Client: What surface of the target does this binder cover?

Consultant: The target is an Hpt domain-containing protein from Alphaproteobacteria, and the binder, a nanobody, lies across a largely helical patch where nonpolar side chains sit among charged ones. All the structures and outcomes we discuss come from computation, and none is a measurement.

Client: Here are the sequences, each numbered straight along its chain, with no antibody numbering scheme.

Target: MTERPDQAGRGKGKKMLTNGRTKRRQASKTEAADPAIFDRAQLHQYTAGNGALERELIGLFLGQFAPIRAQLDAAQSGDDWKFAAHTLKGSARSIGAPKIAALAERLETMGYPGPKRRKQAILSELDRAMAAFAMEAEKVVG

Starting nanobody: EVQLVESGGGLVQAGGSLRLSCVASGITIRTSIMAWYRQPPGNERDWVATIYFDATNYADSVKGRFTVSRDNAKNTLYLQMNSLEPEDTATYYCWDATRRIWGQGTLVTVSS

Predicted starting complex, target first:
């Protein structure tokens, strides 16, 4: 498949129907590009450009990482697991962290207890995304 | 309260190695997002490496030469720097992302 980094719209089911029957050429293979680590424009729009509010919200979101990660580690039921994953997904969407939101959605969908190997792979990817987010956010608050 | 204290900097010839340490108190580094940054003379501070649980990541300019690690029993973060180049000359800082706390820095000078 053809792919370039053109990010698909999020959740808008537009279709295009139209012209799949001509094969003019294949597009590059990047349409399912990874979500961004930090969508600063989304946060900026949400805060109406208020830099002090942006710093406060980023600080609150960063402060949630350890507790939520501990809740995922400590979950003893599907409800505990889904609550932690859902909370992270919502917070990440609000702050403009679409990569973290996508990983949280994968954890939520995987369910509890989930296959051990798949769980560890997603958690490892989440840890990397959280760390990467902290680095990008430092450019804003630091 | 959180304190981060870096050490291990100094003068080294190009091609050499150094290991930096950052001793943390007031936090548990095992569960914290920790990073190394550096500020070359007269330049802005640049990200070097990050560690969180088992996840590590590196700036392209240091991949393959630098390794971030930690010793949880000593609550200490490390940066192993190999194959040092003059462009690695900088003050190196330890950083805790959650509390946005910086250490005081340790100077690394790489001579040709």
């Amino acid at each position: 498949m053809t792919e370039r980094p053109d990010q698909a719209g999020r959740g808008k089911g537009k279709k295009m129907l139209t012209n799949g029957r001509t094969k003019r050429r294949q597009a590059s293979k990047t349409e399912a590009a990874d979500p961004a680590i930090f969508d600063r424009a989304q946060l900026h729009q949400y805060t109406a450009g208020n830099g002090a509010l942006e710093r406060e919200l980023i600080g609150l979101f960063l402060g949630q990482f350890a507790p939520i990660r501990a809740q995922l580690d400590a979950a003893q039921s599907g409800d505990d697991w889904k609550f932690a994953a859902h909370t992270l997904k919502g917070s990440a969407r609000s702050i403009g962290a679409p990569k973290i939101a996508a990983l949280a959605e994968r954890l939520e969908t995987m369910g509890y207890p989930g296959p051990k190997r798949r769980k560890q792979a997603i958690l490892s990817e989440l840890d990397r995304a959280m760390a990467a987010f902290a680095m990008e956010a430092e450019k804003v608050v630091g | 309260e959180v304190q981060l204290v870096e050490s291990g900097g100094g003068l080294v010839q190009a091609g050499g190695s150094l290991r930096l340490s950052c001793v943390a108190s007031g936090i548990t580094i095992r569960t914290s997002i920790m990073a190394w940054y550096r500020q070359p003379p007269g330049n802005e501070r640049d990200w070097v490496a990050t560690i969180y649980f088992d996840a590590t990541n590196y700036a392209d300019s240091v991949k393959g030469r630098f390794t971030v690690s930690r010793d949880n029993a000593k609550n200490t973060l490390y940066l192993q720097m190999n194959s040092l180049e003059p462009e690695d000359t900088a003050t190196y800082y330890c950083w805790d992302a959650t509390r946005r706390i910086w250490g005081q820095g340790t100077l690394v000078t790489v001579s040709s």

Each candidate is built on the best design so far, the template, and compared with it. The first has tyrosine in place of Asn57, a CDR2 residue with no consistent contact with the target. How does it fare?

Consultant: It scores below the template, so the starting design stays. The prediction finds no reliable placement for the binder. Since the asparagine has no regular partner to lose, the contacts don't explain the drop.

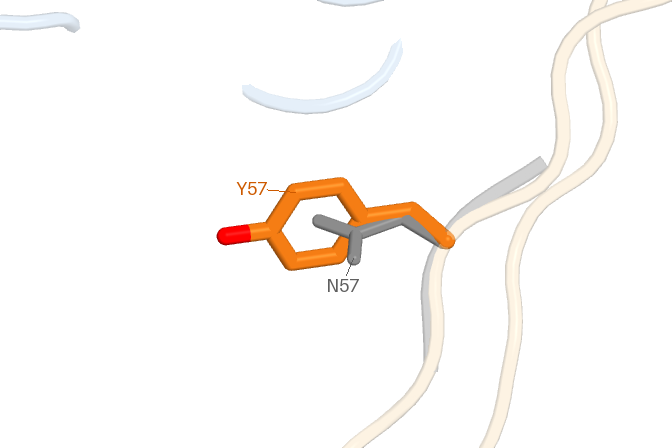
Tyrosine in place of the binder's Asn57, laid onto the template's pose with the old side chain gray and the new one orange; target residues, blue in these close-ups, are too distant to be drawn here. The close-ups each come from a single predicted structure, whose polar contacts are dashed; the text follows the consensus of the predictions, so the two can differ.

Client: What about valine in place of Ala55? That CDR2 alanine rests against the target's Asp127 and Arg128.

Consultant: Valine underperforms in silico and is dropped. The binder's position becomes uncertain, perhaps because a branched side chain crowds a spot where a methyl group already reaches the helix.

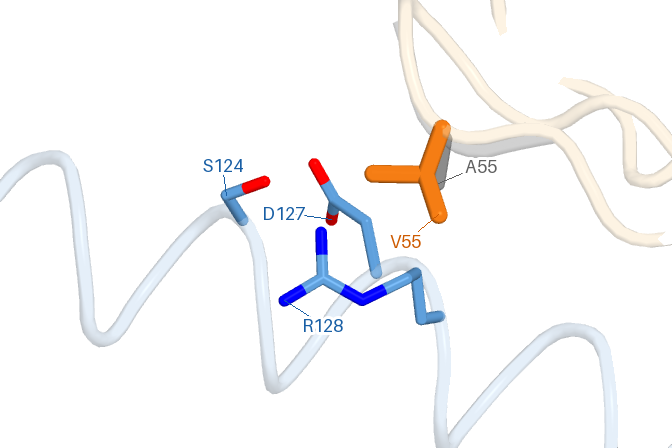
Valine in place of the binder's Ala55, overlaid on the template's pose, with the target's Ser124, Asp127 and Arg128.

Client: Take proline in place of Ile33, in CDR1. The isoleucine touches the target's Phe65, Met130, Ala131 and Ala134.

Consultant: That is computed to be unfavorable, and isoleucine stays. No dependable complex emerges. Proline has less reach and restricts the backbone, and either could spoil the fit against this nonpolar patch.

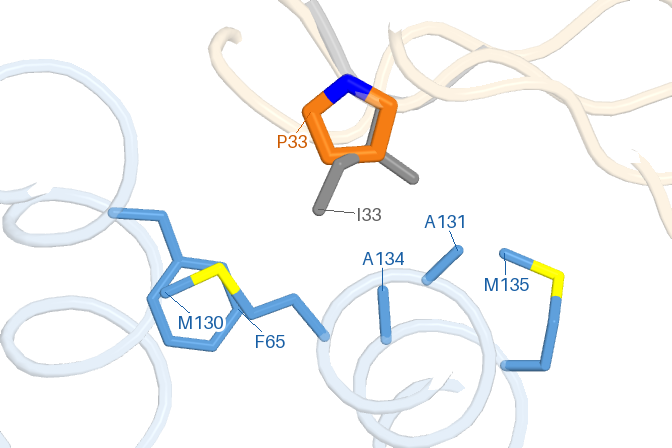
Proline in place of the binder's Ile33, overlaid on the template's pose, with the target's Phe65, Met130, Ala131, Ala134 and Met135.

Client: And isoleucine in place of Thr56, a CDR2 residue that makes no lasting contact with the target?

Consultant: This candidate comes out ahead in the prediction and becomes the template. The isoleucine has no regular partner either, and elsewhere the binder's Arg100 loses touch with the target's Val141. Contacts don't account for the gain, though isoleucine's liking for an extended backbone might help shape CDR2.

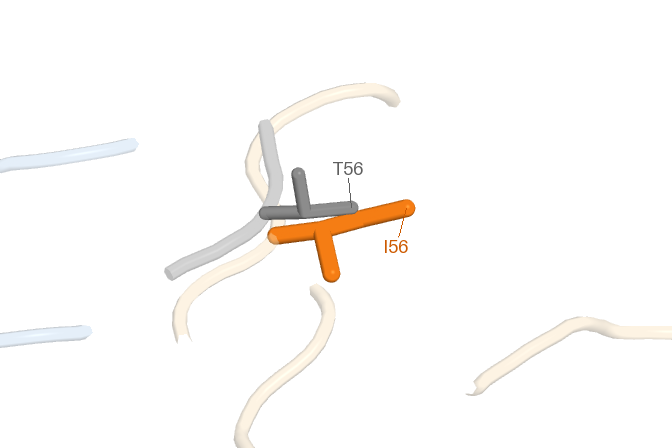
Isoleucine in place of the binder's Thr56, with no target residue near enough to be drawn.

Client: With Ile56 present, suppose we again put tyrosine in place of Asn57, which still has no steady partner on the target.

Consultant: It scores far below the template and is set aside. The binder has no well-defined position, so the neighboring isoleucine is not enough to make this substitution useful.

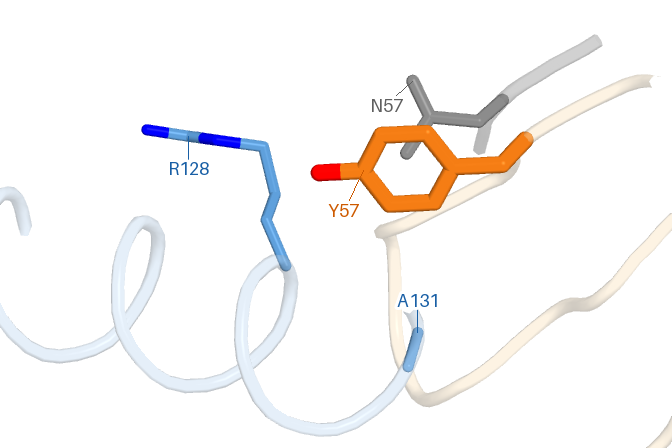
Tyrosine in place of the binder's Asn57, with the target's Arg128 and Ala131.

Client: How about tryptophan in place of Tyr52? This CDR2 tyrosine lies against the target's Asp127 and Met130.

Consultant: By the score it is markedly inferior, and the template holds. The prediction cannot settle on a binding arrangement. Possibly the larger ring is hard to accommodate with the rest of the binder as it stands.

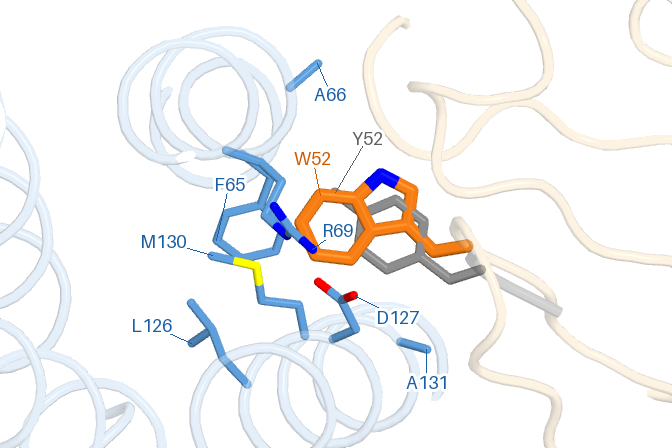
Tryptophan in place of the binder's Tyr52, with the target's Phe65, Ala66, Arg69, Leu126, Asp127, Met130 and Ala131.

Client: Consider valine in place of Thr50, the CDR2 residue touching the target's Ala131.

Consultant: That comes out far behind in the prediction, so threonine is kept. No trustworthy placement is found. Valine is nearly the same shape but lacks the hydroxyl, which suggests that the polar group matters, although the contact with the target doesn't show why.

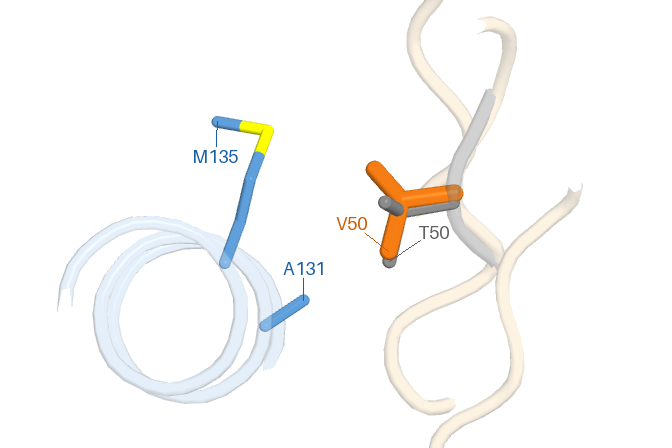
Valine in place of the binder's Thr50, overlaid on the template's pose, with the target's Ala131 and Met135.

Client: The next candidate combines tryptophan in place of Tyr52, tyrosine in place of Asn57 and glutamine in place of Ala97. Tyr52 touches the target's Asp127 and Met130, Asn57 has no regular contact, and Ala97, in CDR3, only grazes the target's Leu62 and Ala134.

Consultant: It outperforms the template in silico by a wide margin, and all three substitutions are carried forward. The binder shifts on the target. Trp52 keeps the tyrosine's partners and spreads onto the target's Phe65, Ala66 and Ala131. Tyr57 hydrogen-bonds to the backbone of the target's Arg128 and lies over Ala131, Ala132 and Met135. Gln97 sits against the target's Ala134 and hydrogen-bonds to its backbone.

Elsewhere, the binder's Arg100 gains a salt bridge to the target's Glu138. The binder's Ile33 lets go of the target's Met130 and Ala131, and the binder's Thr50 also leaves Ala131.

Client: How does that square with the single substitutions?

Consultant: Trp52 and Tyr57 each score far below that same template alone, so their value depends on context. The shifted pose plausibly lets both rings lie over the target's alanines, whose small side chains leave room for broad surfaces and give access to the backbone. Gln97 is never tested alone, so no single substitution can take the credit.

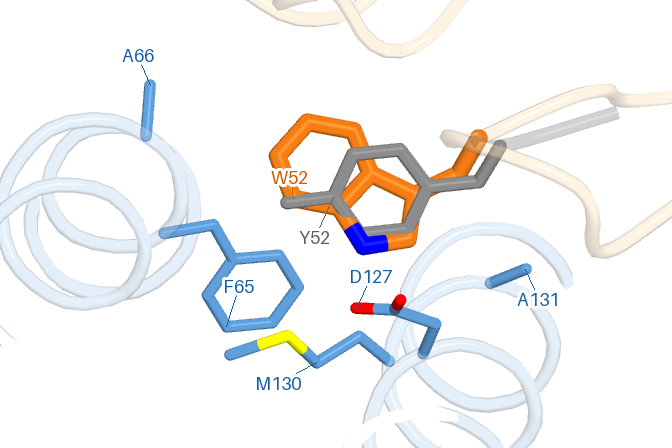
Tryptophan in place of the binder's Tyr52, with the target's Phe65, Ala66, Asp127, Met130 and Ala131.

Client: What happens with tryptophan in place of Tyr57? The tyrosine bonds to the backbone of the target's Arg128 and covers Ala131, Ala132 and Met135.

Consultant: The substitution is computed to be strongly unfavorable, and tyrosine remains. The complex is no longer reliably defined. Tryptophan is bulkier and has no hydroxyl, so it probably cannot reproduce the tyrosine's combination of fit and hydrogen bonding.

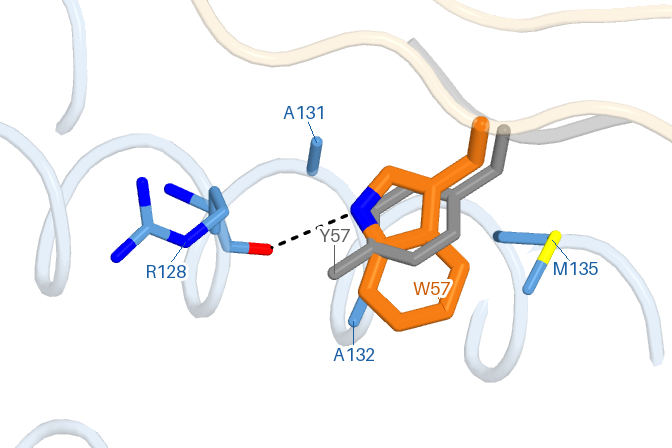
Tryptophan in place of the binder's Tyr57, with the target's Arg128, Ala131, Ala132 and Met135.

Client: And histidine in place of Ala55, which still rests on the target's Asp127 and Arg128?

Consultant: Histidine underperforms badly in silico and is not kept. The binder has no convincing placement. Taken with the valine result, this suggests there is little room here for anything larger than alanine, whether polar or nonpolar.

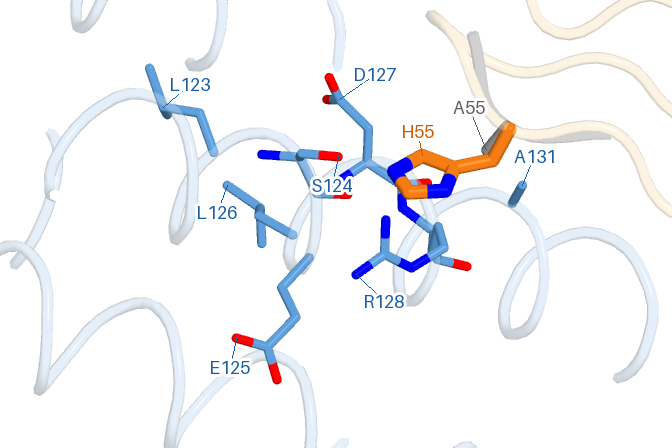
Histidine in place of the binder's Ala55, overlaid on the template's pose, with the target's Leu123 through Arg128 and Ala131.

Client: Another combination has leucine in place of Thr31, glutamine in place of Phe53 and methionine in place of Arg100. Thr31, in CDR1, just brushes the target's Ala66. Phe53, in CDR2, lies against the target's Arg69 and Asp127, and Arg100, in CDR3, pairs with its Glu138.

Consultant: This candidate scores well below the template, and none of the three is adopted. Its pose is unresolved. Methionine cannot form the salt bridge and glutamine gives up a nonpolar ring, but either could be responsible, as could the leucine.

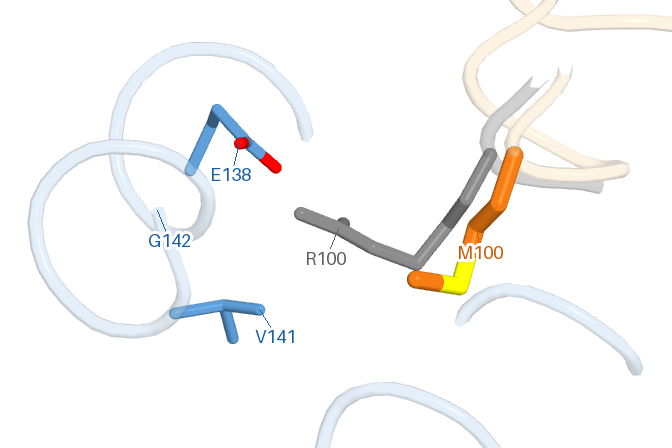
Methionine in place of the binder's Arg100, overlaid on the template's pose, with the target's Glu138, Val141 and Gly142.

Client: What of lysine in place of Trp95? That CDR3 tryptophan now lies against the target's Glu138.

Consultant: Lysine is greatly inferior by the score, so tryptophan stays. No stable arrangement is predicted. A positive charge near glutamate might look attractive, but a flexible chain probably cannot replace the large ring, which may also support the binder's own CDR3.

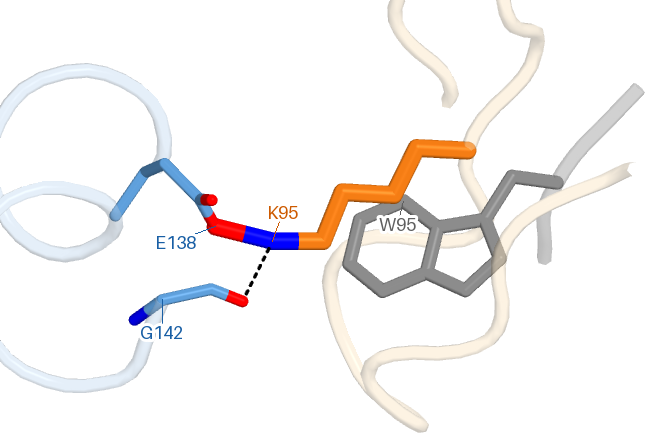
Lysine in place of the binder's Trp95, with the target's Glu138 and Gly142.

Client: Then lysine in place of Arg100, the binder's salt-bridge partner for the target's Glu138?

Consultant: The prediction puts it far behind, and arginine is retained. The binder's placement is again uncertain, even though the charge is preserved. Arginine's longer reach and flat guanidinium group, which can engage both carboxylate oxygens, may be what this site needs.

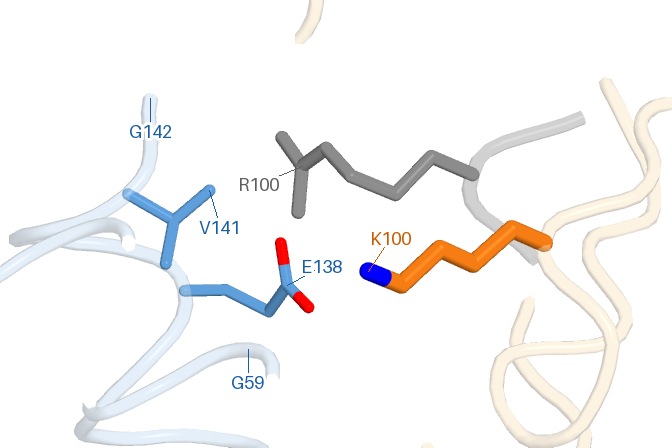
Lysine in place of the binder's Arg100, with the target's Gly59, Glu138, Val141 and Gly142.

Client: How does isoleucine in place of Phe53 do? The phenylalanine touches the target's Arg69 and Asp127.

Consultant: It scores above the template and replaces it. Isoleucine keeps the same partners, so an aromatic ring is apparently unnecessary. A compact nonpolar group may sit more comfortably against the carbon portions of those charged side chains, though the unchanged contacts leave the reason open.

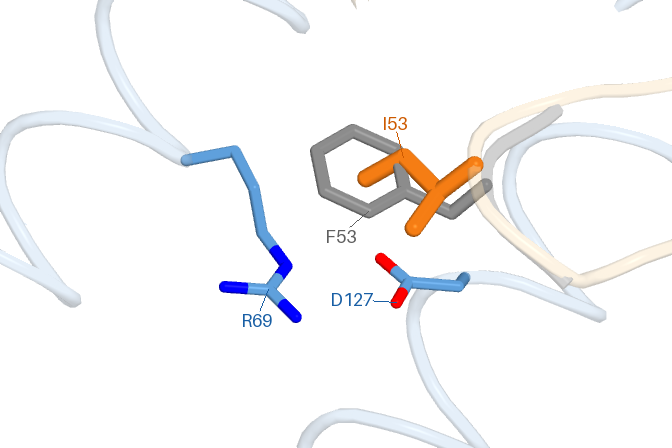
Isoleucine in place of the binder's Phe53, with the target's Arg69 and Asp127.

Client: And lysine in place of Ile33, which now touches the target's Leu62, Phe65 and Ala134?

Consultant: That is computed to be highly unfavorable, and the template is unchanged. No credible complex forms in the prediction. Lysine would bring a charge into a nonpolar patch, and together with the proline result this suggests a need for a hydrophobic side chain with isoleucine's reach.

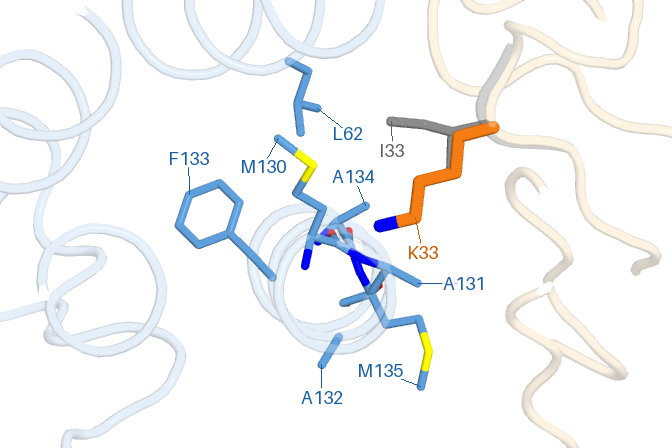
Lysine in place of the binder's Ile33, overlaid on the template's pose, with the target's Leu62 and Met130 through Met135.

Client: Which design is best overall?

Consultant: The one carrying Trp52, Ile53, Ile56, Tyr57 and Gln97. It scores far above the starting nanobody and its interface is modelled with confidence, though whether it really binds is unknown.

Its sequence is: EVQLVESGGGLVQAGGSLRLSCVASGITIRTSIMAWYRQPPGNERDWVATIWIDAIYYADSVKGRFTVSRDNAKNTLYLQMNSLEPEDTATYYCWDQTRRIWGQGTLVTVSS

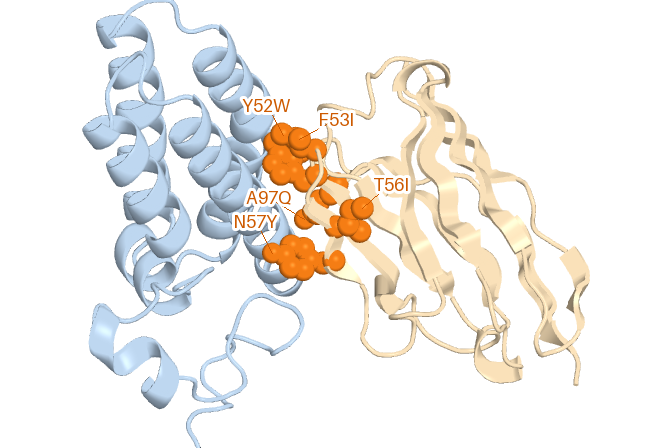
The whole final complex, with the target pale blue, the binder pale orange and the side chains that differ from the start as orange spheres.

Client: So what does this target want from a binder?

Consultant: The predictions favor nonpolar cover over its helices, with polar anchors alongside. The binder's Ile33 meets the target's Leu62, Phe65 and Ala134, while its Trp52 spans the target's Phe65, Ala66, Asp127, Met130 and Ala131. Compact Ile53 suits the target's Arg69 and Asp127, and small Ala55 fits beside Asp127 and Arg128. The binder's Trp47 and Thr50 rest on the target's Met135.

For anchors, they favor Tyr57 and Gln97 bonding to the target's backbone at Arg128 and Ala134, and Arg100 pairing with the target's Glu138. Trp52, Tyr57 and Gln97 are supported only as a set. Ile56 and Trp95 are worth keeping, although neither is among the final design's steady contacts.

In the binder, the predictions argue against proline or lysine at 33, valine at 50, extra bulk at 55, tryptophan at 57, and lysine at 95 or 100. Even a swap that preserves shape or charge can score poorly on this surface.